# Designing a minibinder for an adenine-specific DNA methyltransferase

The target was a site-specific DNA methyltransferase, an enzyme that methylates adenine. Its binding site comprised largely hydrophobic β-strands, flanked by helices and loops bearing several charged residues.

Target sequence: MSIEELCALPVADLAAEDSALFLWATFPQLPEALRLIKAWGFTYKTAAFVWLKLNKKSYTWFYGLGFWTRGNAELCLFATRGHPKRKSAGIHQFIISPIEQHSKKPDITREKIVALMGDIPRIELFARQETAGWDTWGNETKNSIEL

Starting 67-residue minibinder: MRLRRRRSSFRFKLPPRLIFFHFDGSDSFSVIRVNSKNGRLFALRPGNRTILIFIDPKGNYSIYYVD

Predicted starting complex, target first:
Amino acid sequence: MSIEELCALPVADLAAEDSALFLWATFPQLPEALRLIKAWGFTYKTAAFVWLKLNKKSYTWFYGLGFWTRGNAELCLFATRGHPKRKSAGIHQFIISPIEQHSKKPDITREKIVALMGDIPRIELFARQETAGWDTWGNETKNSIEL
Amino acid sequence: MRLRRRRSSFRFKLPPRLIFFHFDGSDSFSVIRVNSKNGRLFALRPGNRTILIFIDPKGNYSIYYVD
């Protein structure tokens, strides 16, 4: 999927006037992620979360293969449009947990987003699974009603 | 052509205030936009499937799938 295709998604048309964007990116993806945030009409603020990966069985640090250093962390970037408000001031940035399936992000991330921002209308783009309280869009997860 | 709504979207939904994304989604897609006085329609083609998103003048949305 190209960055141009992603930039064409109607996120700006869909999102509320006051809204927050949480975007998982690896460090190599960072330039594309920042471009995408801007294309969707959001202003990058910080990394809301940093996932520090553990090996599943040993709970030692996971290190992938790399052309330079052997990487570990992934970033959940945070961006805003308008004036969304924080609900909780106490949500910590680090997520320290074992790797699971290929490319699967920690499920606790959704809980931390809701704890940070509140129980407000929310959508996960290209979700792999249905999660209670989250709308989904892009990938079909089988919870459609036939017309 | 069949239209199927997502189960969580029986009617129009409020505009999302939290948006969550990661890059490991679809392989490719295209977007076609159609504007009208009754709202905005987007046809998205993630792979071989077509998804319609309709956004009414108030900003509420609904999602339909085309088989």
């Amino acid at each position: 999927m190209s960055i141009e295709e992603l930039c064409a998604l109607p996120v700006a048309d869909l999102a509320a006037e006051d809204s927050a964007l949480f975007l998982w990116a690896t460090f190599p993806q960072l330039p594309e992620a920042l471009r995408l945030i801007k294309a969707w009409g959001f202003t990058y603020k910080t990394a809301a979360f940093v996932w520090l990966k553990l090996n599943k069985k040993s709970y030692t640090w996971f290190y992938g293969l790399g052309f330079w250093t052997r990487g570990n962390a992934e970033l959940c970037l945070f961006a805003t449009r308008g004036h969304p408000k924080r609900k909780s001031a106490g949500i910590h940035q680090f997520i320290i947990s074992p790797i699971e399936q290929h490319s699967k992000k920690p499920d606790i991330t959704r809980e931390k987003i809701v704890a940070l921002m509140g129980d407000i209308p929310r959508i996960e783009l290209f979700a792999r699974q249905e999660t209670a309280g989250w709308d989904t869009w892009g990938n079909e997860t089988k919870n459609s009603i036939e017309l | 052509m069949r239209l199927r709504r997502r189960r969580s979207s029986f009617r129009f939904k409020l505009p999302p205030r939290l948006i969550f994304f990661h890059f490991d989604g679809s392989d490719s897609f295209s977007v076609i936009r159609v504007n009208s006085k009754n709202g905005r329609l987007f046809a998205l083609r993630p792979g071989n499937r077509t998804i319609l998103i309709f956004i009414d003048p108030k900003g509420n949305y609904s999602i339909y799938y085309v088989d």

All structures and binding effects here were computed, and would need experiments to confirm them. Substitutions always refer to the binder, and the residues they contact belong to the target.

## 1. R2Y, R5M and I19L

Binder Ile19 lay against target Ala15, Leu21, Ile123 and Leu125, while the two arginines made little or no contact. Were the binder to take on these substitutions, the predicted result would be a loss of binding. Leu19 kept the backbone hydrogen bonds but lost Leu21 and Leu125, suggesting that isoleucine's branching fitted better.

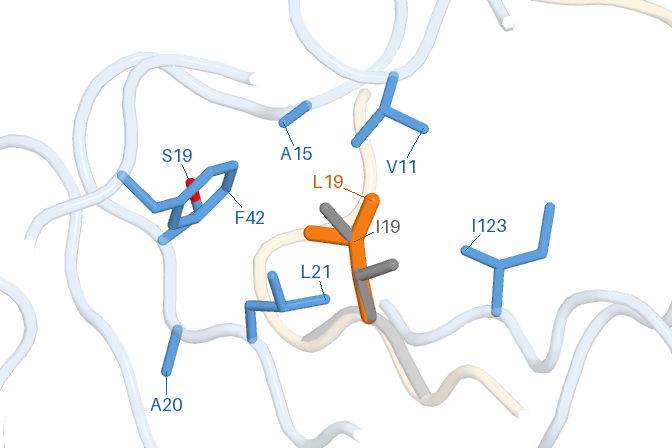
I19L beside target Ala15, Leu21 and Ile123, with the old side chain gray, the new orange and the target blue. The close-ups each come from a single predicted structure, whose polar contacts are dashed; a bond that most other predictions lack is treated as absent in the text.

## 2. F20H, S28G and Y65F

Binder Phe20 sat among target residues including Phe22, Trp24, Ile113 and Trp134. Ser28 grazed Glu5, and Tyr65 had no lasting partner. Predicted affinity diminished sharply versus the running best. No reliable complex emerged, though histidine may have been too polar for that pocket.

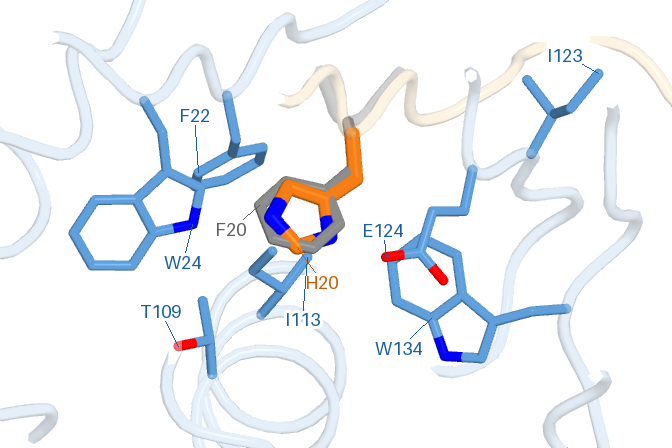
F20H among target Phe22, Trp24 and Trp134.

## 3. P15V, F20L and Y65N

Binder Phe20 and Tyr65 changed again, along with Pro15, which rested on target Ala16. For this design, expected binding was far lower. The binder could not be placed reliably, so the loss could not be pinned on leucine's shape or the missing proline.

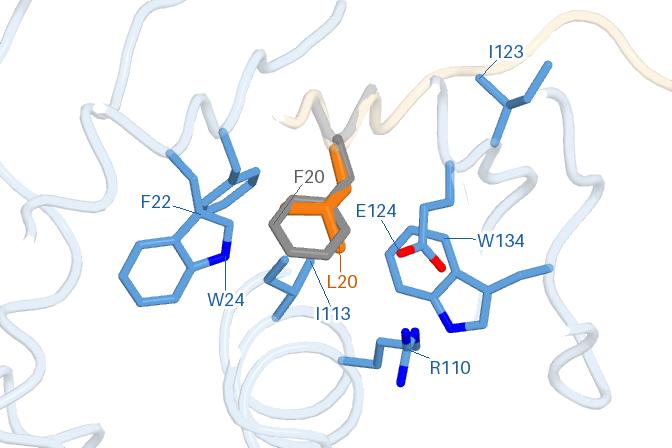
F20L near target Trp24, Ile113 and Trp134.

## 4. L14A, F20Y and I55R

Binder Leu14 touched target Pro121, Ile55 touched Asp13, and Phe20 filled its pocket. Against the running best, the variant lost heavily on predicted affinity. Its placement was uncertain, but burying tyrosine's hydroxyl was one possible cost.

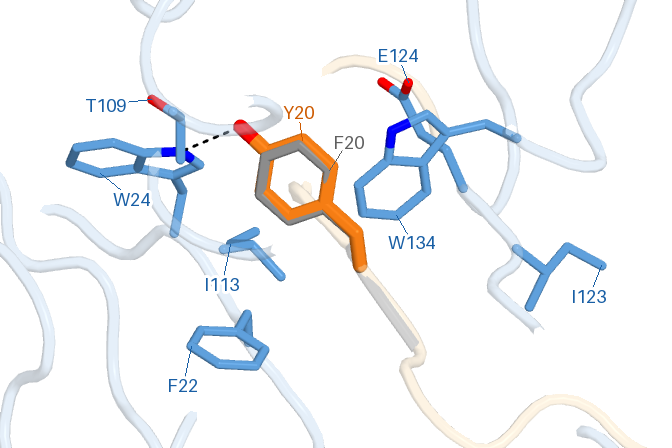
F20Y near target Phe22, Ile113 and Glu124.

## 5. L14P, R17N and F21I

Binder Leu14 and Arg17 lay against target Pro121, while Phe21 reached Leu6, Leu23, Leu36, Trp40, Leu125 and Phe126. The variant's predicted affinity increased, making it the running best.

Ile21 exchanged Leu6 and Leu36 for target Leu21, and binder Phe23 shifted toward Leu9 and Trp40. Asn17 added a hydrogen bond to the Asp18 backbone, and Pro14 stayed on Pro121. Repacking, the extra bond or a stiffer loop could each have helped.

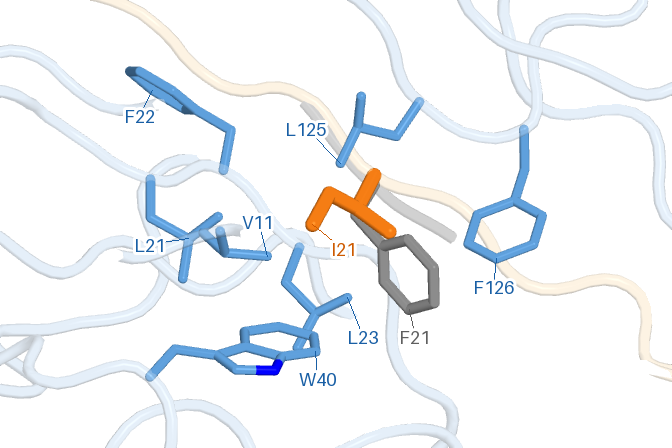
F21I among target Leu21, Leu23 and Trp40.

## 6. K13Y, P16K and I19E

Binder Lys13 formed a salt bridge with target Asp135, Pro16 met Leu14, Arg122 and Ile123, and Ile19 occupied its nonpolar site. Modelled binding deteriorated greatly versus the running best. There was no dependable structure, but burying a charge at position 19 was plausibly expensive.

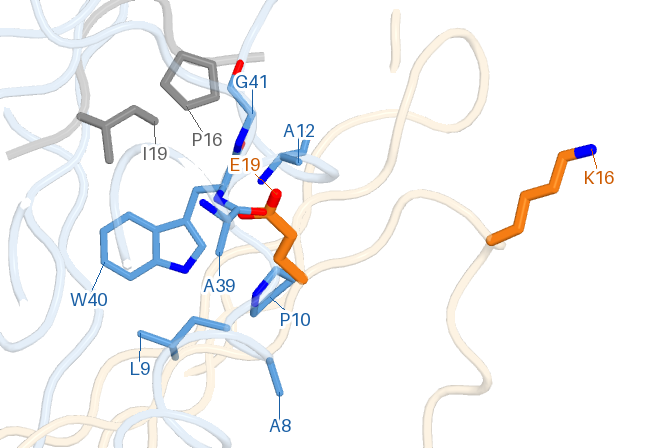
I19E and P16K overlaid on the earlier pose, with target Leu9, Pro10 and Trp40.

## 7. P16L, L18I and R49K

Besides Pro16, this design changed binder Leu18, which touched target Met117, Ile120 and Arg122, and Arg49, which hydrogen-bonded to Gly138, Asn139 and Thr141. Adopting all three would be expected to cost much of the binding. No trustworthy contacts were available to explain why.

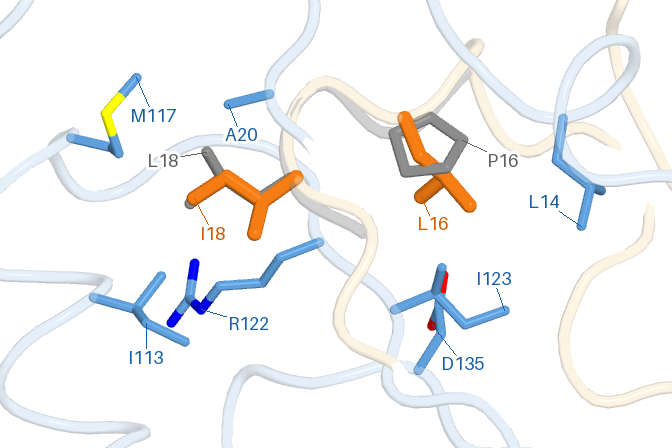
L18I and P16L near target Leu14, Met117 and Arg122.

## 8. I19K and F29I

Binder Ile19 faced aliphatic side chains, and Phe29 covered target Met1, Leu9 and Phe126. Computed affinity fell far below the running best. The binding arrangement was unresolved, but lysine, like glutamate, probably suited position 19 poorly.

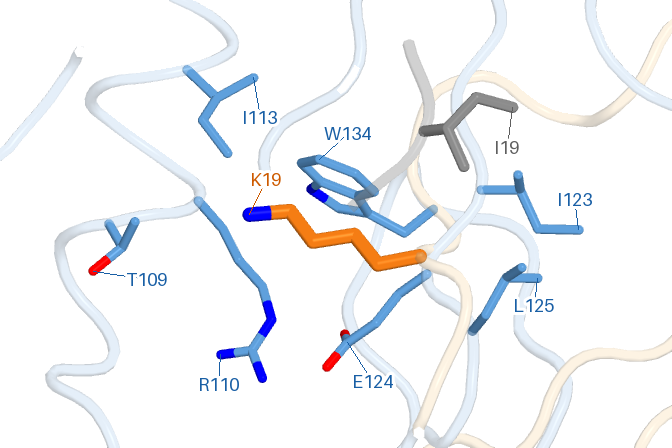
I19K overlaid on the earlier pose, with target Ile113, Ile123 and Leu125.

## 9. F23A and P46L

Binder Phe23 contacted target Leu6, Leu9, Leu23, Leu36, Trp40 and Phe126, while Pro46 touched Trp137. For this pair, predicted binding was much lower. Ala23 retained only Phe126, and the emptied space likely outweighed Leu46's added contacts with Gly138 and Asn139.

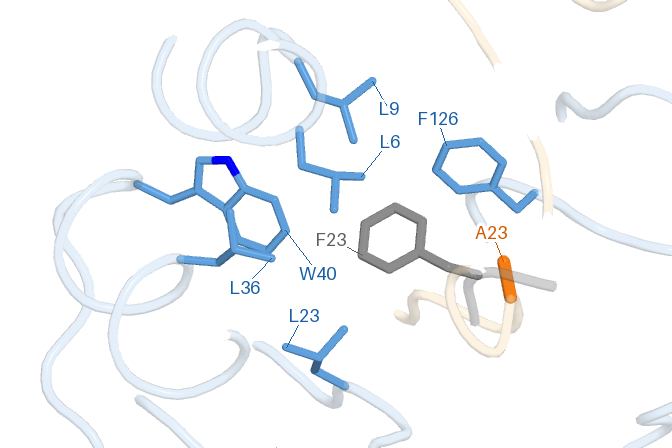
F23A among target Leu6, Leu36, Trp40 and Phe126.

## 10. F20I, H22D and P46H

Binder Phe20 occupied the aromatic-lined pocket, His22 met target Trp24, Ser103 and Lys105, and Pro46 touched Trp137. Against the running best, this variant won on predicted affinity and was carried forward.

Asp22 formed salt bridges with Lys105 and Arg128, and His46 reached Phe126. Ile20 made fewer contacts but kept Ile113, Glu124, Trp134 and its backbone pairing. Charge complementarity may have helped, as may isoleucine's preference for strands, which is stronger than leucine's. Neither effect was isolated.

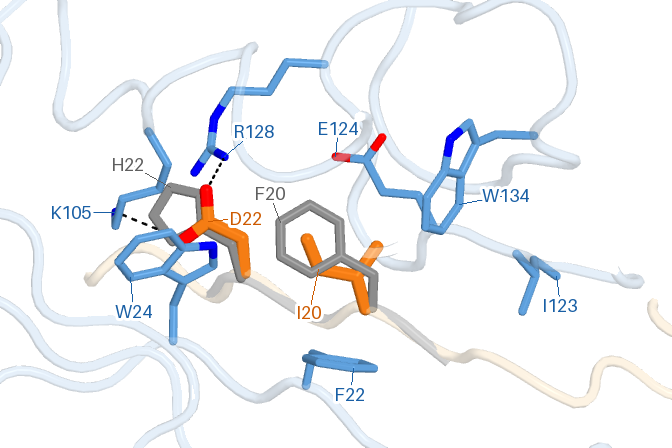
F20I and H22D near target Lys105, Arg128 and Trp134.

## 11. L18I, I51L and Y61R

Binder Leu18 lay by target Met117, and Ile51 by Trp137. Tyr61 touched Leu14 and Ile123 and hydrogen-bonded to Asp135. The variant's computed affinity decreased. Ile18 and Leu51 both gained neighbors, and Arg61 bonded to the Ala12 and Ala15 backbones, close to the like-charged Arg81. Binder Arg33 lost its bridge to Asp13. These mixed changes offered no clear explanation.

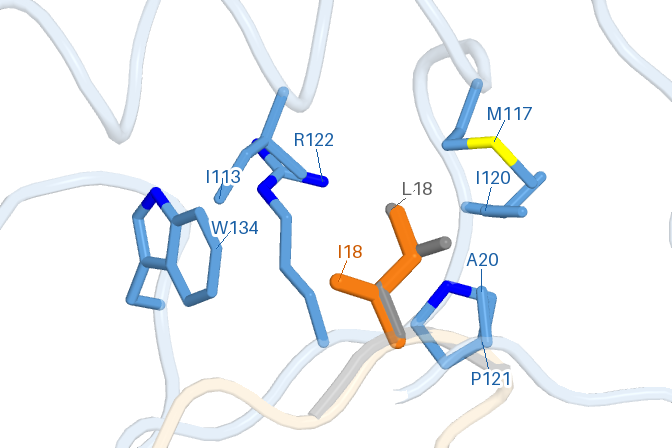
L18I near target Ile113, Met117 and Trp134.

## 12. R5I, D27V and R49E

Binder Arg5 brushed the target's C-terminus, Asp27 touched Phe126, and Arg49 bonded to the Glu140 backbone. Predicted binding deteriorated versus the running best. All three interactions disappeared. Glutamate cannot replace arginine as a hydrogen-bond donor, which may have contributed.

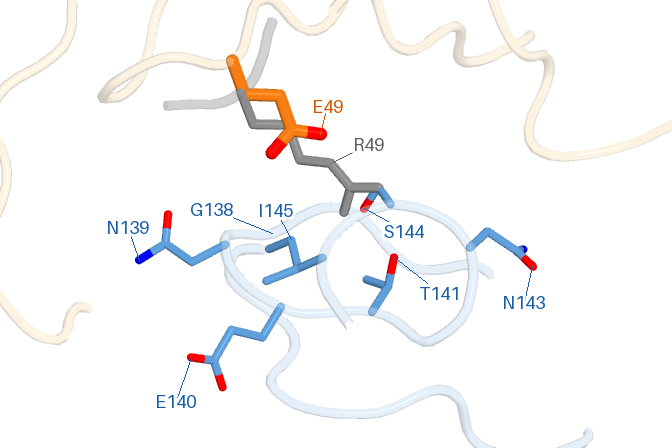
R49E beside target Gly138, Asn139 and Glu140.

## 13. I19Y, D24Q and I55H

Binder Ile19 sat by target Leu21 and Leu125, Asp24 skimmed Arg128, and Ile55 touched Asp13. Taking on these substitutions would bring a large predicted loss of binding. No convincing complex formed, perhaps because tyrosine was too bulky at position 19.

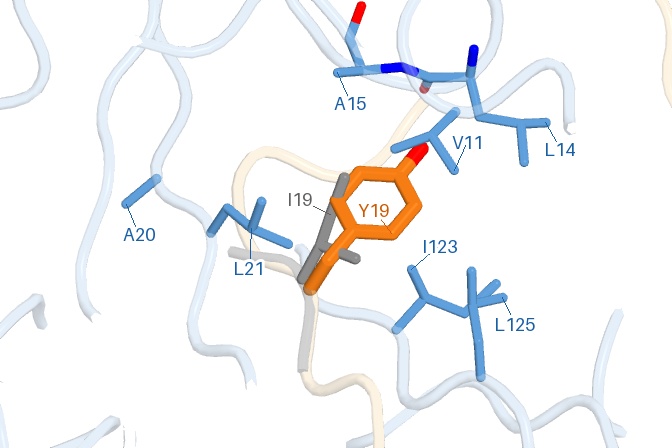
I19Y among target Ala15, Leu21 and Leu125.

## 14. L18M, D24E and D67G

Binder Leu18 touched target Met117, Asp24 lay near Arg128, and Asp67 approached the like-charged Glu146. Modelled affinity diminished versus the running best. Met18 added Ile113, Gly67 had no stable partner, and Glu24 bridged to Lys105 but neared Glu74. That repulsion or methionine's flexibility might have offset the gains.

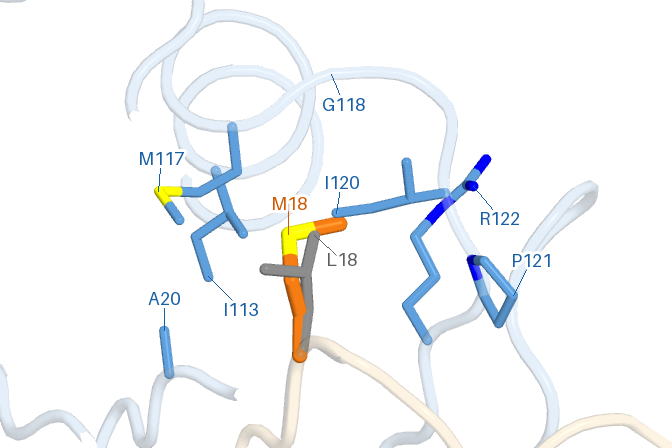
L18M near target Ile113, Met117 and Ile120.

## 15. N17L and I19F

Binder Asn17 bonded to the target's Asp18 backbone, and Ile19 reached Leu125. For this pair, expected binding was far lower. Leu17 gave up that bond, Phe19 traded Leu125 for Val11 and Leu14, and binder Lys13 lost its salt bridge. The larger ring possibly disturbed the fit.

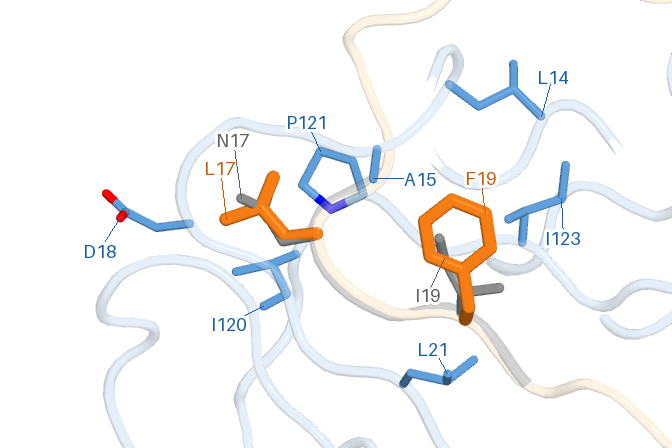
I19F and N17L near target Leu14, Asp18 and Leu21.

## 16. R5Y, R6Q and P15N

Binder Arg5 and Arg6 lay along the target's tail near Ile145, and Pro15 touched Ala16. Against the running best, the variant lost badly on predicted affinity. Without a reliable structure the cause was unclear, although removing proline may have loosened the loop.

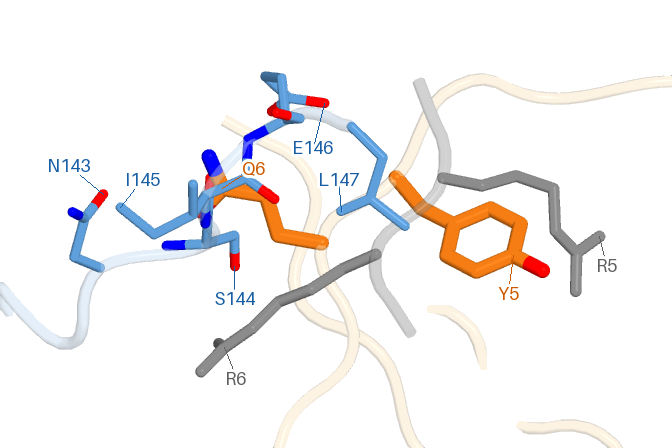
R5Y and R6Q overlaid on the earlier pose, beside target Ser144 and Ile145.

## 17. R7Y, V31L and Y61L

Binder Arg7 had no lasting partner, Val31 touched target Ala8, and Tyr61 bonded to Asp135. The variant's predicted affinity decreased steeply. Its position was uncertain, but leucine's inability to form side-chain hydrogen bonds at position 61 could have mattered.

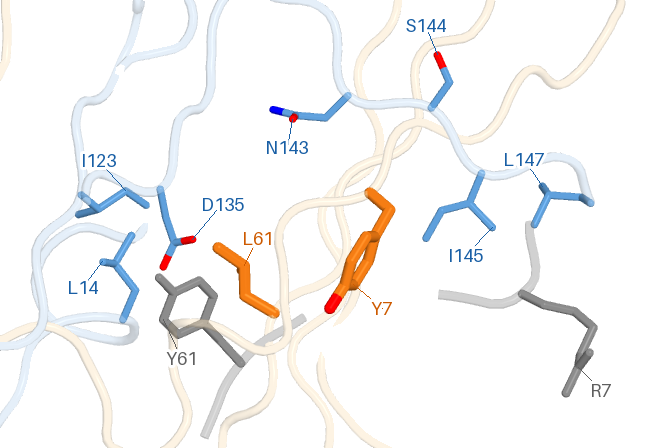
Y61L and R7Y with target Leu14, Asp135 and Asn143.

## 18. F42Y and Y61R

Binder Phe42 rested on target Pro10 and Asp13, while Tyr61 contacted Leu14, Ile123 and Asp135. Computed binding improved, and this design became the running best.

Tyr42 kept its packing and added a hydrogen bond to Asp13. Arg61 bonded to the backbones of Ala12, Asp13 and Ala15, plausibly capping that helix end despite nearby Arg81. Since Y61R also appeared in design 11, the difference probably came from gaining Tyr42, keeping binder Leu18 and Ile51, or both.

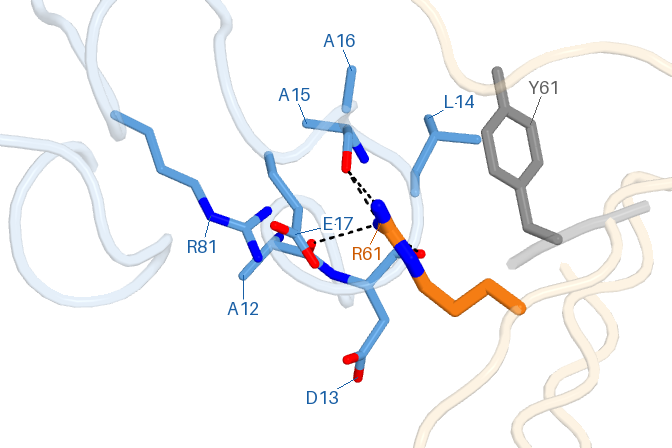
Y61R near target Ala12, Asp13, Ala15 and Arg81, with the old binder overlaid on the new pose.

## 19. L18V, D27L and I63F

Binder Leu18 touched target Met117, Asp27 touched Phe126, and Ile63 touched Leu14. Were the binder to adopt these substitutions, the predicted loss would be large. Those contacts survived, and Val18 added Phe22 and Trp134. However, binder Arg40 and Arg61 both lost bonds to Asp13, which may explain part of the drop.

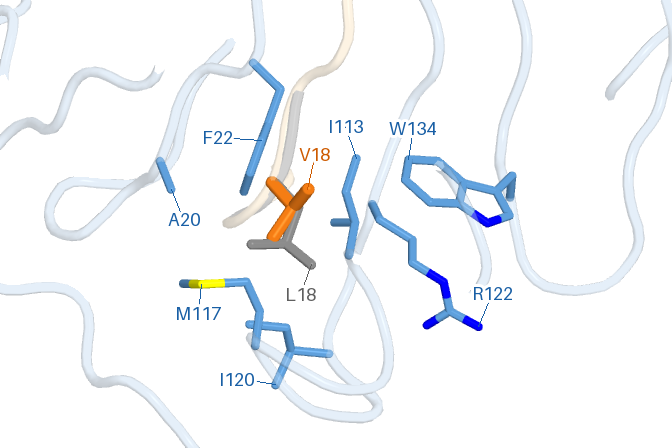
L18V near target Phe22, Met117 and Trp134.

## The best design and what the target wants

Design 18 was the overall best, with far better predicted binding than the start. It carried L14P, R17N, F20I, F21I, H22D, F42Y, P46H and Y61R.

Final sequence: MRLRRRRSSFRFKPPPNLIIIDFDGSDSFSVIRVNSKNGRLYALRHGNRTILIFIDPKGNRSIYYVD

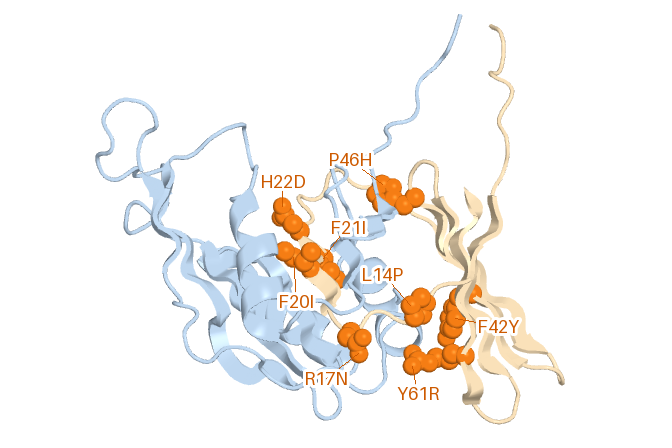
The final complex, with the target pale blue, the binder pale orange and changed side chains as orange spheres.

The predictions favored a binder strand hydrogen-bonded to target strands on both sides, presenting Leu18, Ile19, Ile20 and Ile21, followed by a large hydrophobic anchor at Phe23. Around that core they favored specific polar partners: Asn17 for the target's Asp18 backbone, Asp22 for Lys105, and Tyr42 and Arg61 as hydrogen-bond donors around Asp13.

They disfavored designs that put charges or rings at position 19, placed histidine, tyrosine or leucine at 20, shrank Phe23, or replaced Pro15 or Pro16. Even conservative changes at 18 and 19 appeared only in losing designs. Because substitutions always came in groups, each of these preferences remains an inference.